The target is a DUF7678 domain-containing protein, and the sequence used here may be a single domain of it. The binding site spans several strands, their neighbouring loops and part of a helix, and mixes aromatic side chains with charges of both signs. The binder is an antibody Fv, with residues numbered sequentially along each chain. All structures and effects described here are model-based predictions, untested by experiment.

Target sequence: MKIKFTKFEKNDNWVNGLVNDGEFYFEAKLFEEGSIHGINEGRVSKLSISIGDSWTGFKTCITNYDRGWDIKPQTAIAQAVYNEVLDFLENAPKTRFDY

Starting design: VH: EVQLQESGPSLVKPSQTLSLTCSVTGDSVASDDWSWIRKFPGNKLEYMGYIDHEGDTFYHPSLKSRISITRDTSKNQHYLQLSSVTTEDTATYYCANYDSIYWGEGTLVTVSA VL: DIVLTQSPATLSVTPGDSVSLSCRASQSVSFRLHWYQQKSHESPRLLIKYQAKSLSGIPSRFSGSGSGTDFTLSINSVETEDFGMYFCQQEFGSWSTFGGGTKLEIK

In silico complex, binder last:
């Protein structure tokens, strides 16, 4: 899968990106260190994944985590996209600062 | 049932430090993240900051130089300190859990010479 | 910061009317907009999370909807207990912000 950020900014814990040039869109709240509220106690405390290149409503949302599961990935494709997006986020640069 | 109660002085002089306590019952302070929110005259709400379950703090950028949020897990309390207050800090102060499910009753703090 | 503009500032209605309260964001907040009710001398109460998800114990006459920058709280058949202030909050920008509120009052 080809995964890239479309938003990744120094002073904002919110990040956005695309999977396969817009087959899926993700939003995440990403920290430098893991926490008990993160997925697998990792760096990602909030994650949504939707079909398409942008948010268009809950009907196209295939994954939603908000310091706990709201919508678990239900299909093999949704699970694969989730696994790849999560791995991409956990390996993202840790050079961000709060000030 | 989780309950939160704010306590502290209702009147603070300019340039002093505002200090508030949030007492938590029905849950452990160590098991959640805890926020402070204030409501100014005229119904303007401001999210001031929070302390997470590991003790890390996150503050509103405009308050960063004068705010401190701390906790004491043995007393099951968390605290707000706001230094160098002015009359513009007059507000009703609320403590809440991070997800905003549980709120204290709020305490009005007036900053007046 | 993302500015949330609520309209109208005051909405005067008779019990039984259906109403809509508007919240507009200065830039997209995705779906991460929440609605609160605050009655006189009470703390804020979370009604709707993520524009459309009602909290447990919230009457079904409250519903949320919206897209990107335009969000609506609807109250179907207002009851006397519903009068008070309503606030929107976004949780998508670099820091969370609230709207200025709409006062729902009896006509």
């Amino acid at each position: 899968m080809k995964i890239k950020f479309t938003k990744f900014e120094k002073n904002d814990n919110w990040v956005n990106g695309l999977v396969n040039d817009g087959e899926f869109y993700f939003e995440a709240k990403l920290f430098e260190e893991g926490s008990i509220h993160g997925i697998n106690e990792g760096r990602v405390s909030k994650l949504s994944i939707s079909i398409g290149d942008s948010w268009t409503g809950f009907k196209t949302c295939i994954t939603n985590y908000d310091r706990g599961w709201d919508i678990k990935p239900q299909t093999a494709i949704a699970q694969a996209v989730y696994n790849e997006v999560l791995d991409f986020l956990e390996n993202a640069p840790k050079t961000r600062f709060d000030y | 049932e989780v309950q939160l109660q704010e306590s502290g002085p209702s009147l603070v002089k300019p340039s002093q430090t505002l200090s508030l306590t949030c007492s938590v019952t029905g849950d452990s302070v160590a098991s959640d993240d805890w926020s402070w929110i204030r409501k100014f005259p005229g119904n303007k709400l401001e999210y001031m900051g929070y302390i997470d379950h590991e003790g890390d703090t996150f503050y509103h950028p405009s308050l960063k130089s004068r705010i401190s949020i701390t906790r004491d897990t043995s007393k099951n309390q968390h605290y707000l300190q706001l230094s160098s207050v002015t009359t513009e800090d007059t507000a009703t102060y609320y403590c809440a859990n991070y997800d905003s499910i549980y709120w204290g009753e709020g305490t009005l703090v007036t900053v007046s010479a | 910061d993302i500015v949330l503009t609520q309209s109208p500032a005051t909405l005067s209605v008779t019990p039984g009317d259906s109403v809509s309260l508007s919240c507009r964001a200065s830039q997209s907040v995705s779906f991460r907009l929440h609605w609160y009710q605050q009655k006189s001398h009470e703390s804020p109460r979370l009604l709707i999370k993520y524009q459309a998800k009602s909290l447990s114990g919230i009457p079904s006459r409250f519903s949320g909807s919206g897209s990107g920058t335009d969000f609506t709280l609807s109250i179907n058949s207002v009851e006397t207990e519903d009068f008070g202030m309503y606030f929107c909050q976004q949780e998508f920008g670099s820091w969370s912000t609230f709207g200025g509120g709409t006062k729902l009052e009896i006509k």

In the starting complex, heavy Asp32, Asp33 and Asp99 form salt bridges with target Arg67, while the light chain reaches target Trp14, Glu27, Trp55, Phe58 and Asp66, among others. Each mutant carries one swap and is compared with the working design, the best found up to that point.

Due to light p.Arg32Gln, the predicted interaction is severely undermined. This CDR-L1 arginine lies against target Trp14, forms a salt bridge with target Glu27 and hydrogen-bonds to target Ser48. Glutamine is shorter and neutral, so it probably cannot do all three jobs. The mutant cannot be placed reliably on the target, and the starting design stays.

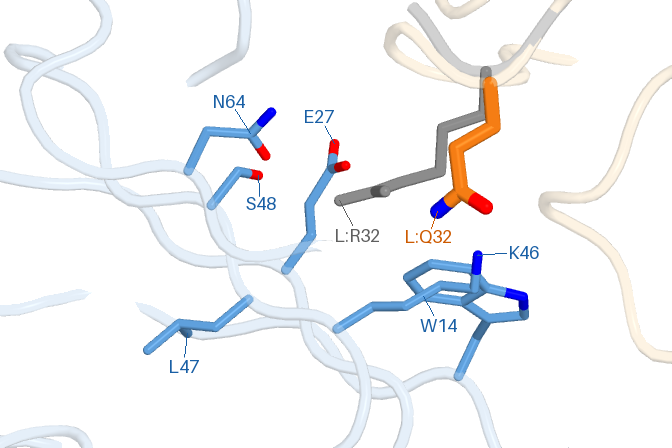
Light p.Arg32Gln is overlaid on the earlier pose near target Trp14, Glu27 and Ser48, with the old side chain gray, the new one orange and target residues blue. The close-ups each come from a single predicted structure, whose polar contacts are dashed; the text counts only contacts that most of the models share.

The heavy p.Asp33Glu mutant is predicted to bind far more strongly than the working design. In CDR-H1, aspartate pairs with target Arg67, whereas glutamate pairs with target Lys29 and rests against target Phe31. The extra methylene plausibly gives the same charge a more useful reach. The binder also shifts, bringing heavy Asp52 and His53 against target Phe31, so the benefit may be spread across several residues. This mutant becomes the working design.

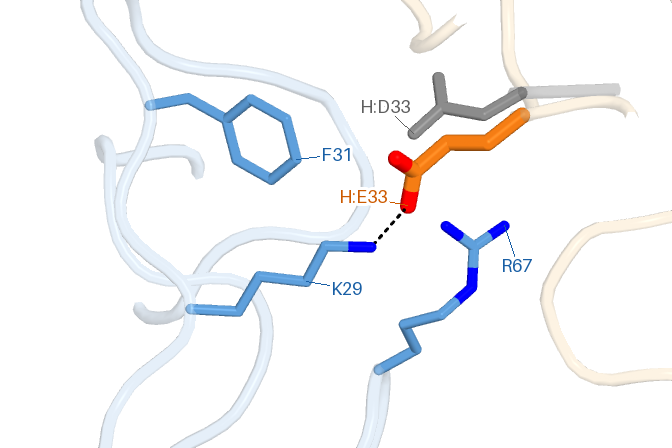
Heavy p.Asp33Glu is shown in the new pose with target Lys29, Phe31 and Arg67.

It would seem that heavy p.Phe58Gly leaves predicted affinity much lower. In the working design, this CDR-H2 ring covers target Asn11, Asn13 and Phe97. Glycine has no side chain to fill that space and keeps no lasting contact. The binder moves and heavy Glu33 loses both its partners, suggesting that the ring helps hold the pose. The swap is discarded.

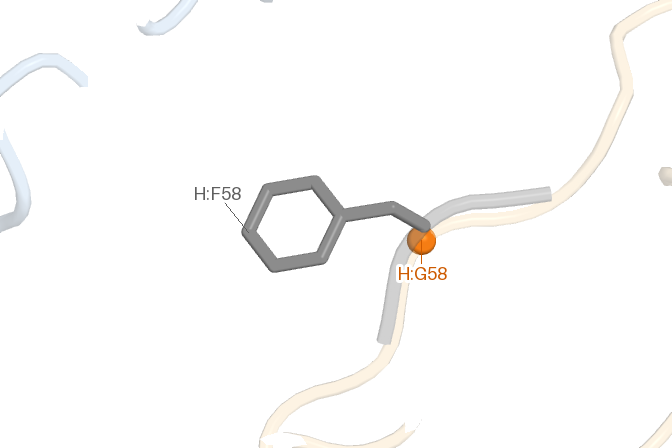
Heavy p.Phe58Gly is shown in the new pose, with no target residue near enough to be drawn.

For heavy p.Asp52Met, the computed verdict is detrimental. This CDR-H2 aspartate hydrogen-bonds to target Asn13 and touches target Phe31. Methionine keeps the latter contact and adds target Phe97, but gives up the hydrogen bond. The added nonpolar contact apparently does not repay the loss of a short polar group, so aspartate stays.

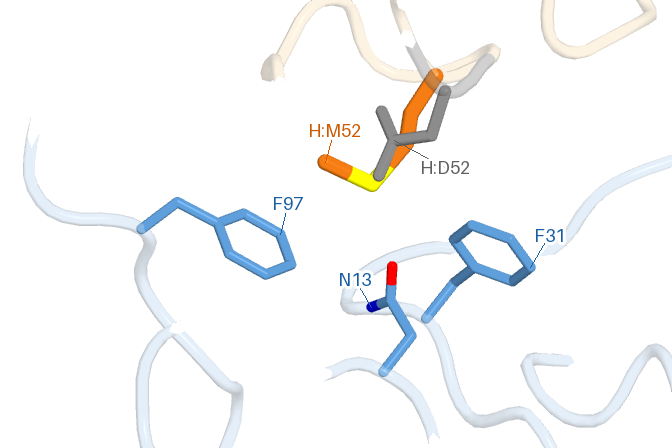
Heavy p.Asp52Met is shown with target Asn13, Phe31 and Phe97.

With light p.Tyr50Leu, the modelled interaction is weakened. The CDR-L2 tyrosine lies against target Phe58 and Asp66 and hydrogen-bonds to that aspartate. Leucine only grazes target Phe58. It is shorter and has neither ring nor hydroxyl, which probably explains the poorer fit. Tyrosine is retained.

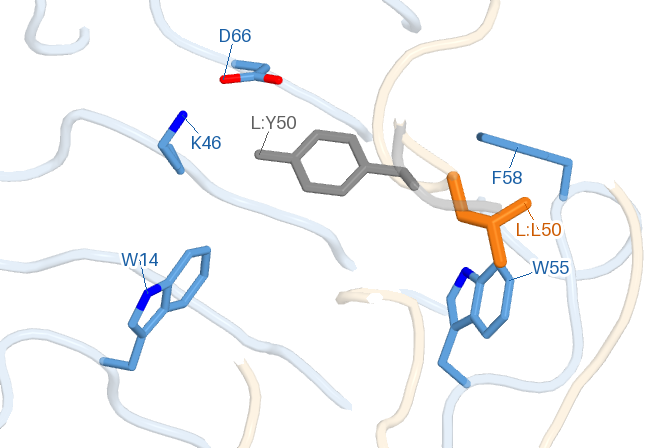
Light p.Tyr50Leu is shown with target Trp14, Lys46, Trp55, Phe58 and Asp66.

The heavy p.Asp99Tyr mutant is expected to bind far less strongly than the working design. This CDR-H3 aspartate forms salt bridges with target Lys46 and Arg67, although it also sits near the like charge of target Asp66. Tyrosine removes that repulsion, hydrogen-bonds to target Asp66 and touches target Arg67. However, it forfeits both salt bridges, and light Lys49 loses its own with target Asp66. The charge pairs appear to be worth more than the new contacts, and the swap is dropped.

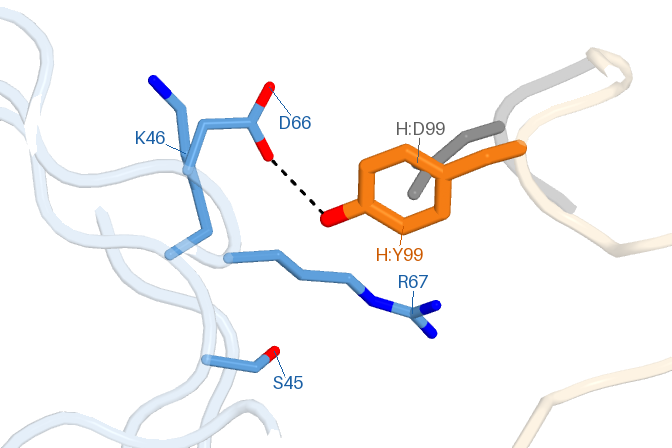
Heavy p.Asp99Tyr is shown with target Lys46, Asp66 and Arg67.

Heavy p.Ser31Thr seems to leave predicted affinity about where it was. Both residues make a backbone hydrogen bond from CDR-H1 to target His37. Such a bond depends little on the side chain, which may be why an added methyl group matters so little. The working design keeps serine.

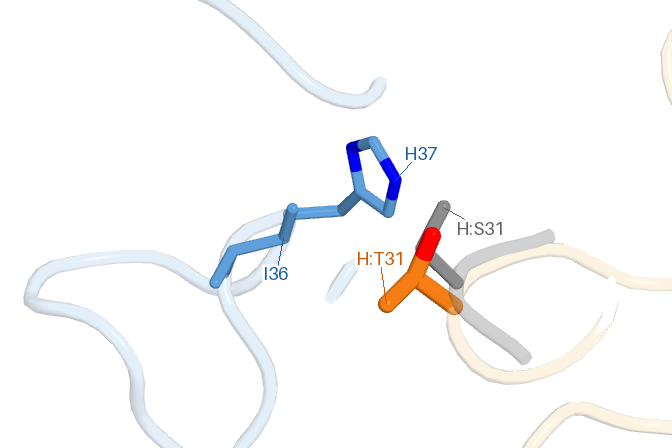
Heavy p.Ser31Thr is shown with target Ile36 and His37.

The computed verdict on heavy p.Tyr98Phe is strongly detrimental. The CDR-H3 tyrosine hydrogen-bonds to target Trp14 and lies along target Lys29. Phenylalanine preserves the lysine contact but loses the bond, and heavy Glu33 turns from target Lys29 to Arg67. Since only a hydroxyl is removed, that group appears important in this polar neighbourhood. Tyrosine stays.

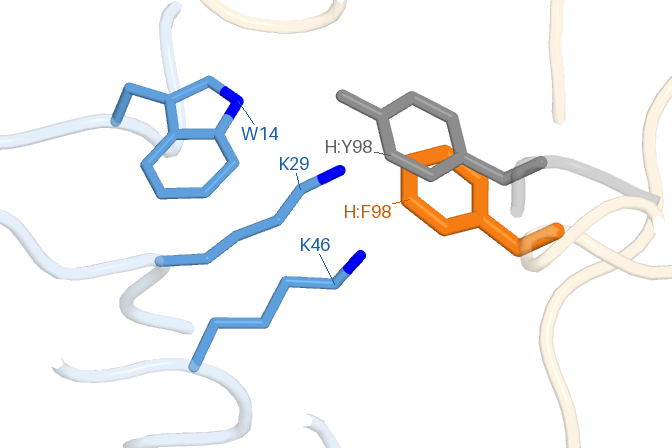
Heavy p.Tyr98Phe is shown with target Trp14, Lys29 and Lys46.

Due to heavy p.Phe58Gln, the predicted interaction is greatly undermined. Where the ring covers target Asn11, Asn13 and Phe97, glutamine merely brushes the first of them. An amide might seem a natural partner for asparagines, but together with the glycine result, this suggests that the patch prefers a broad, flat surface. The mutant is set aside.

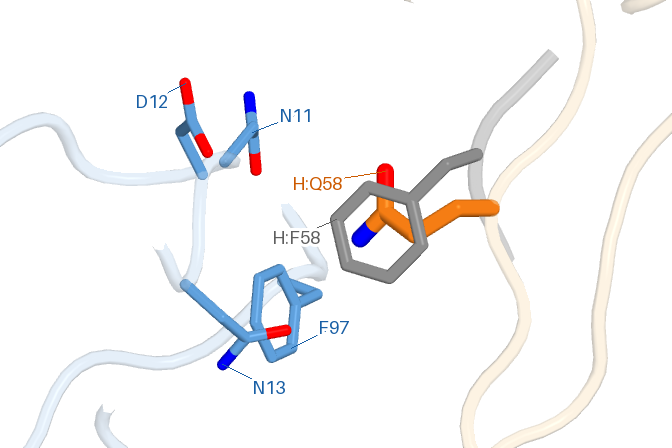
Heavy p.Phe58Gln is shown with target Asn11, Asp12, Asn13 and Phe97.

In the model, the light p.Ser30His mutant binds much more weakly than the working design. The CDR-L1 serine hydrogen-bonds to target Glu27, while histidine makes only glancing contact with that residue and target Tyr25. Neighbouring light Phe31 also leaves target Trp14. The bulkier ring probably cannot place a donor where the small hydroxyl sits, and serine is kept.

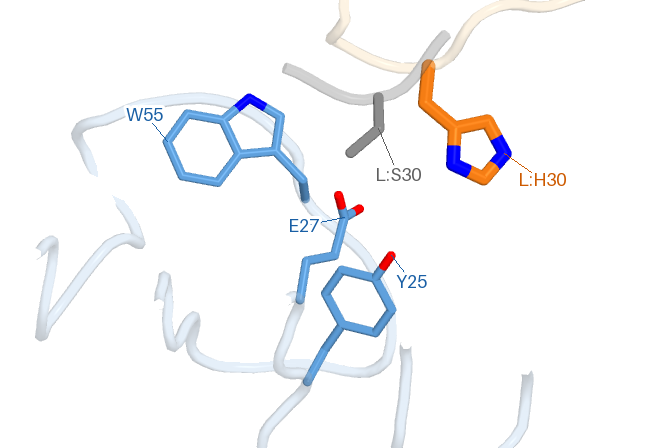
Light p.Ser30His is shown with target Tyr25, Glu27 and Trp55.

It would seem that heavy p.Tyr50Trp leaves computed affinity far lower. This CDR-H2 tyrosine has only faint contact with target Asn13 and Lys29. Tryptophan settles against target Phe31, but heavy Glu54 loses that same partner and heavy Asp52 loses its bond to target Asn13. The larger ring may crowd its neighbours, so a lightly engaged position need not have room to spare. The swap is rejected.

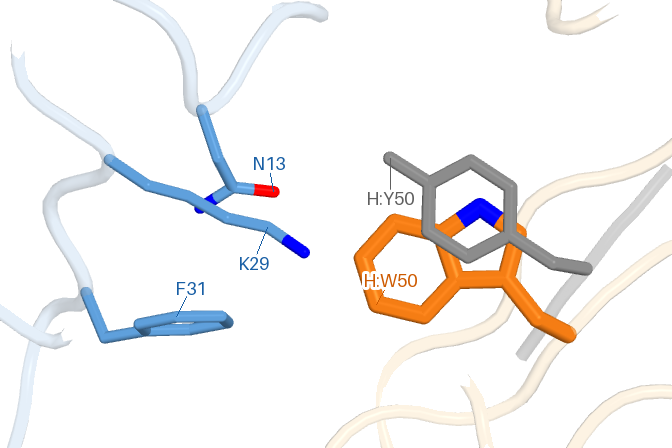
Heavy p.Tyr50Trp is shown with target Asn13, Lys29 and Phe31.

For heavy p.Phe58Ser, the predicted effect is highly detrimental. Serine holds none of the ring's contacts with target Asn11, Asn13 and Phe97. Glycine, glutamine and serine all fare badly here, and the simplest inference is that none replaces the aromatic surface. Phenylalanine remains.

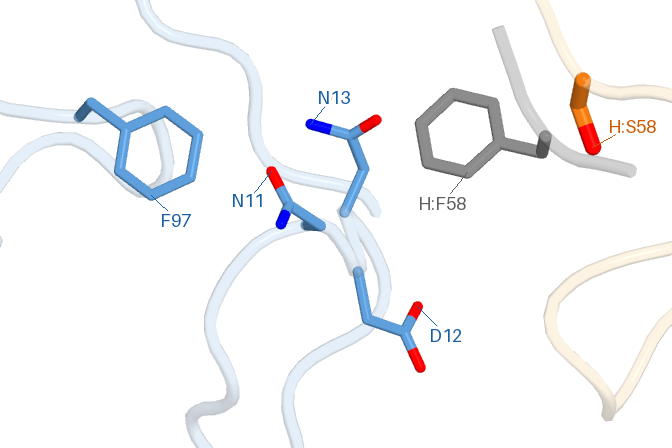
Heavy p.Phe58Ser is shown with target Asn11, Asp12, Asn13 and Phe97.

With light p.Ala52Glu, the modelled interaction is reinforced. Both side chains rest against target Phe58 from CDR-L2, and glutamate forms no salt bridge with the target. Nearby, light Gln51 gains a hydrogen bond to target Trp55 and light Lys49 is no longer close to the like charge of target Lys46, though light Tyr50 loses its bond to target Asp66. The swapped residue's own contacts do not explain the gain, which may be indirect. This mutant becomes the working design.

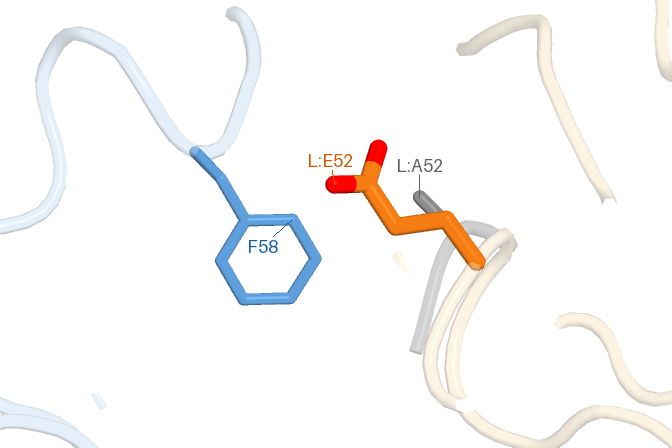
Light p.Ala52Glu is shown with target Phe58.

The light p.Lys49Trp mutant is predicted to bind far less strongly than the working design. Although it belongs to the framework, the lysine forms a salt bridge with target Asp66. Tryptophan finds no stable contact, the pose changes, and heavy-chain contacts with target Asn13, Lys29 and Phe31 are lost. Both the missing charge and the added bulk could be responsible. Lysine is retained.

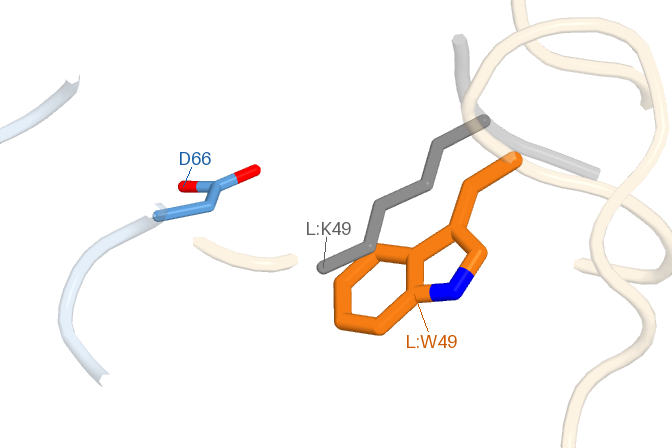
Light p.Lys49Trp is shown with target Asp66.

Heavy p.Glu54Ser appears to leave predicted affinity higher. The CDR-H2 glutamate touches target Phe31 and hydrogen-bonds to the backbone of target Glu32 and Glu33, but brings its charge close to that of target Glu32. Serine keeps a bond to the target Glu33 backbone without the repulsion, a likely source of the gain. Heavy Glu33 returns to target Arg67, and heavy Asp52 and Tyr98 lose their hydrogen bonds. Similar changes accompany several poorer mutants, so they cannot alone decide an outcome. This swap is carried forward.

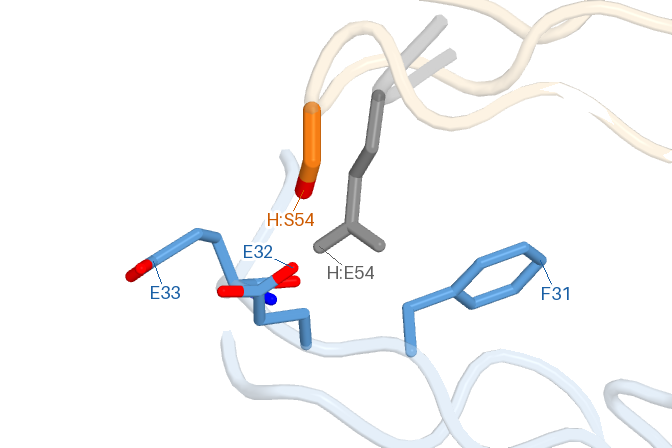
Heavy p.Glu54Ser is shown with target Phe31, Glu32 and Glu33.

The best design overall combines heavy p.Asp33Glu + p.Glu54Ser with light p.Ala52Glu. It is predicted to bind far better than the starting design, and its interface is modelled with confidence.

Final design: VH: EVQLQESGPSLVKPSQTLSLTCSVTGDSVASDEWSWIRKFPGNKLEYMGYIDHSGDTFYHPSLKSRISITRDTSKNQHYLQLSSVTTEDTATYYCANYDSIYWGEGTLVTVSA VL: DIVLTQSPATLSVTPGDSVSLSCRASQSVSFRLHWYQQKSHESPRLLIKYQEKSLSGIPSRFSGSGSGTDFTLSINSVETEDFGMYFCQQEFGSWSTFGGGTKLEIK

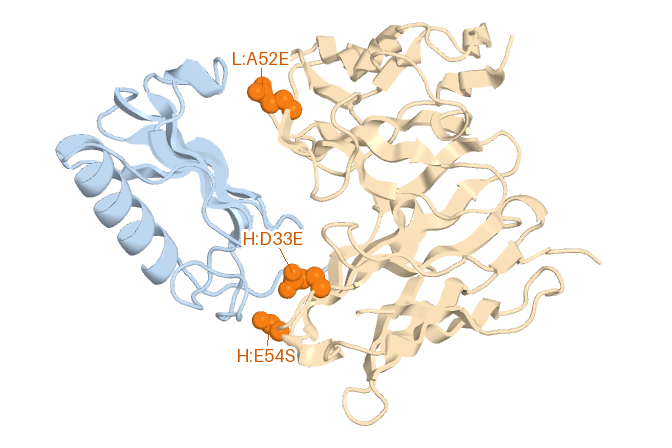
The whole final complex is shown with the target pale blue, the binder pale orange and the side chains that differ from the start as orange spheres.

Against this target, the predictions favor acids facing the basic patch around target Lys29 and Arg67, with glutamate at heavy 33 and aspartate at heavy 99. The target's acids call for complementary partners: light Arg32 and the small hydroxyl of light Ser30 at target Glu27, and light Lys49 at target Asp66. Beside the acidic loop at target Glu32 and Glu33, a small neutral serine at heavy 54 is preferred to another acid.

The predictions also favor aromatic rings of the appropriate size: phenylalanine at heavy 58, over target Asn11 and Asn13, and tyrosines at heavy 50, heavy 98 and light 50. Aspartate is preferred to methionine at heavy 52, and glutamate to alanine at light 52, while heavy 31 accepts serine or threonine. The swaps to avoid are those that give up a salt bridge without replacing it, strip away an engaged ring, remove the hydroxyl of heavy Tyr98, or put a bulkier ring at light 30 or heavy 50.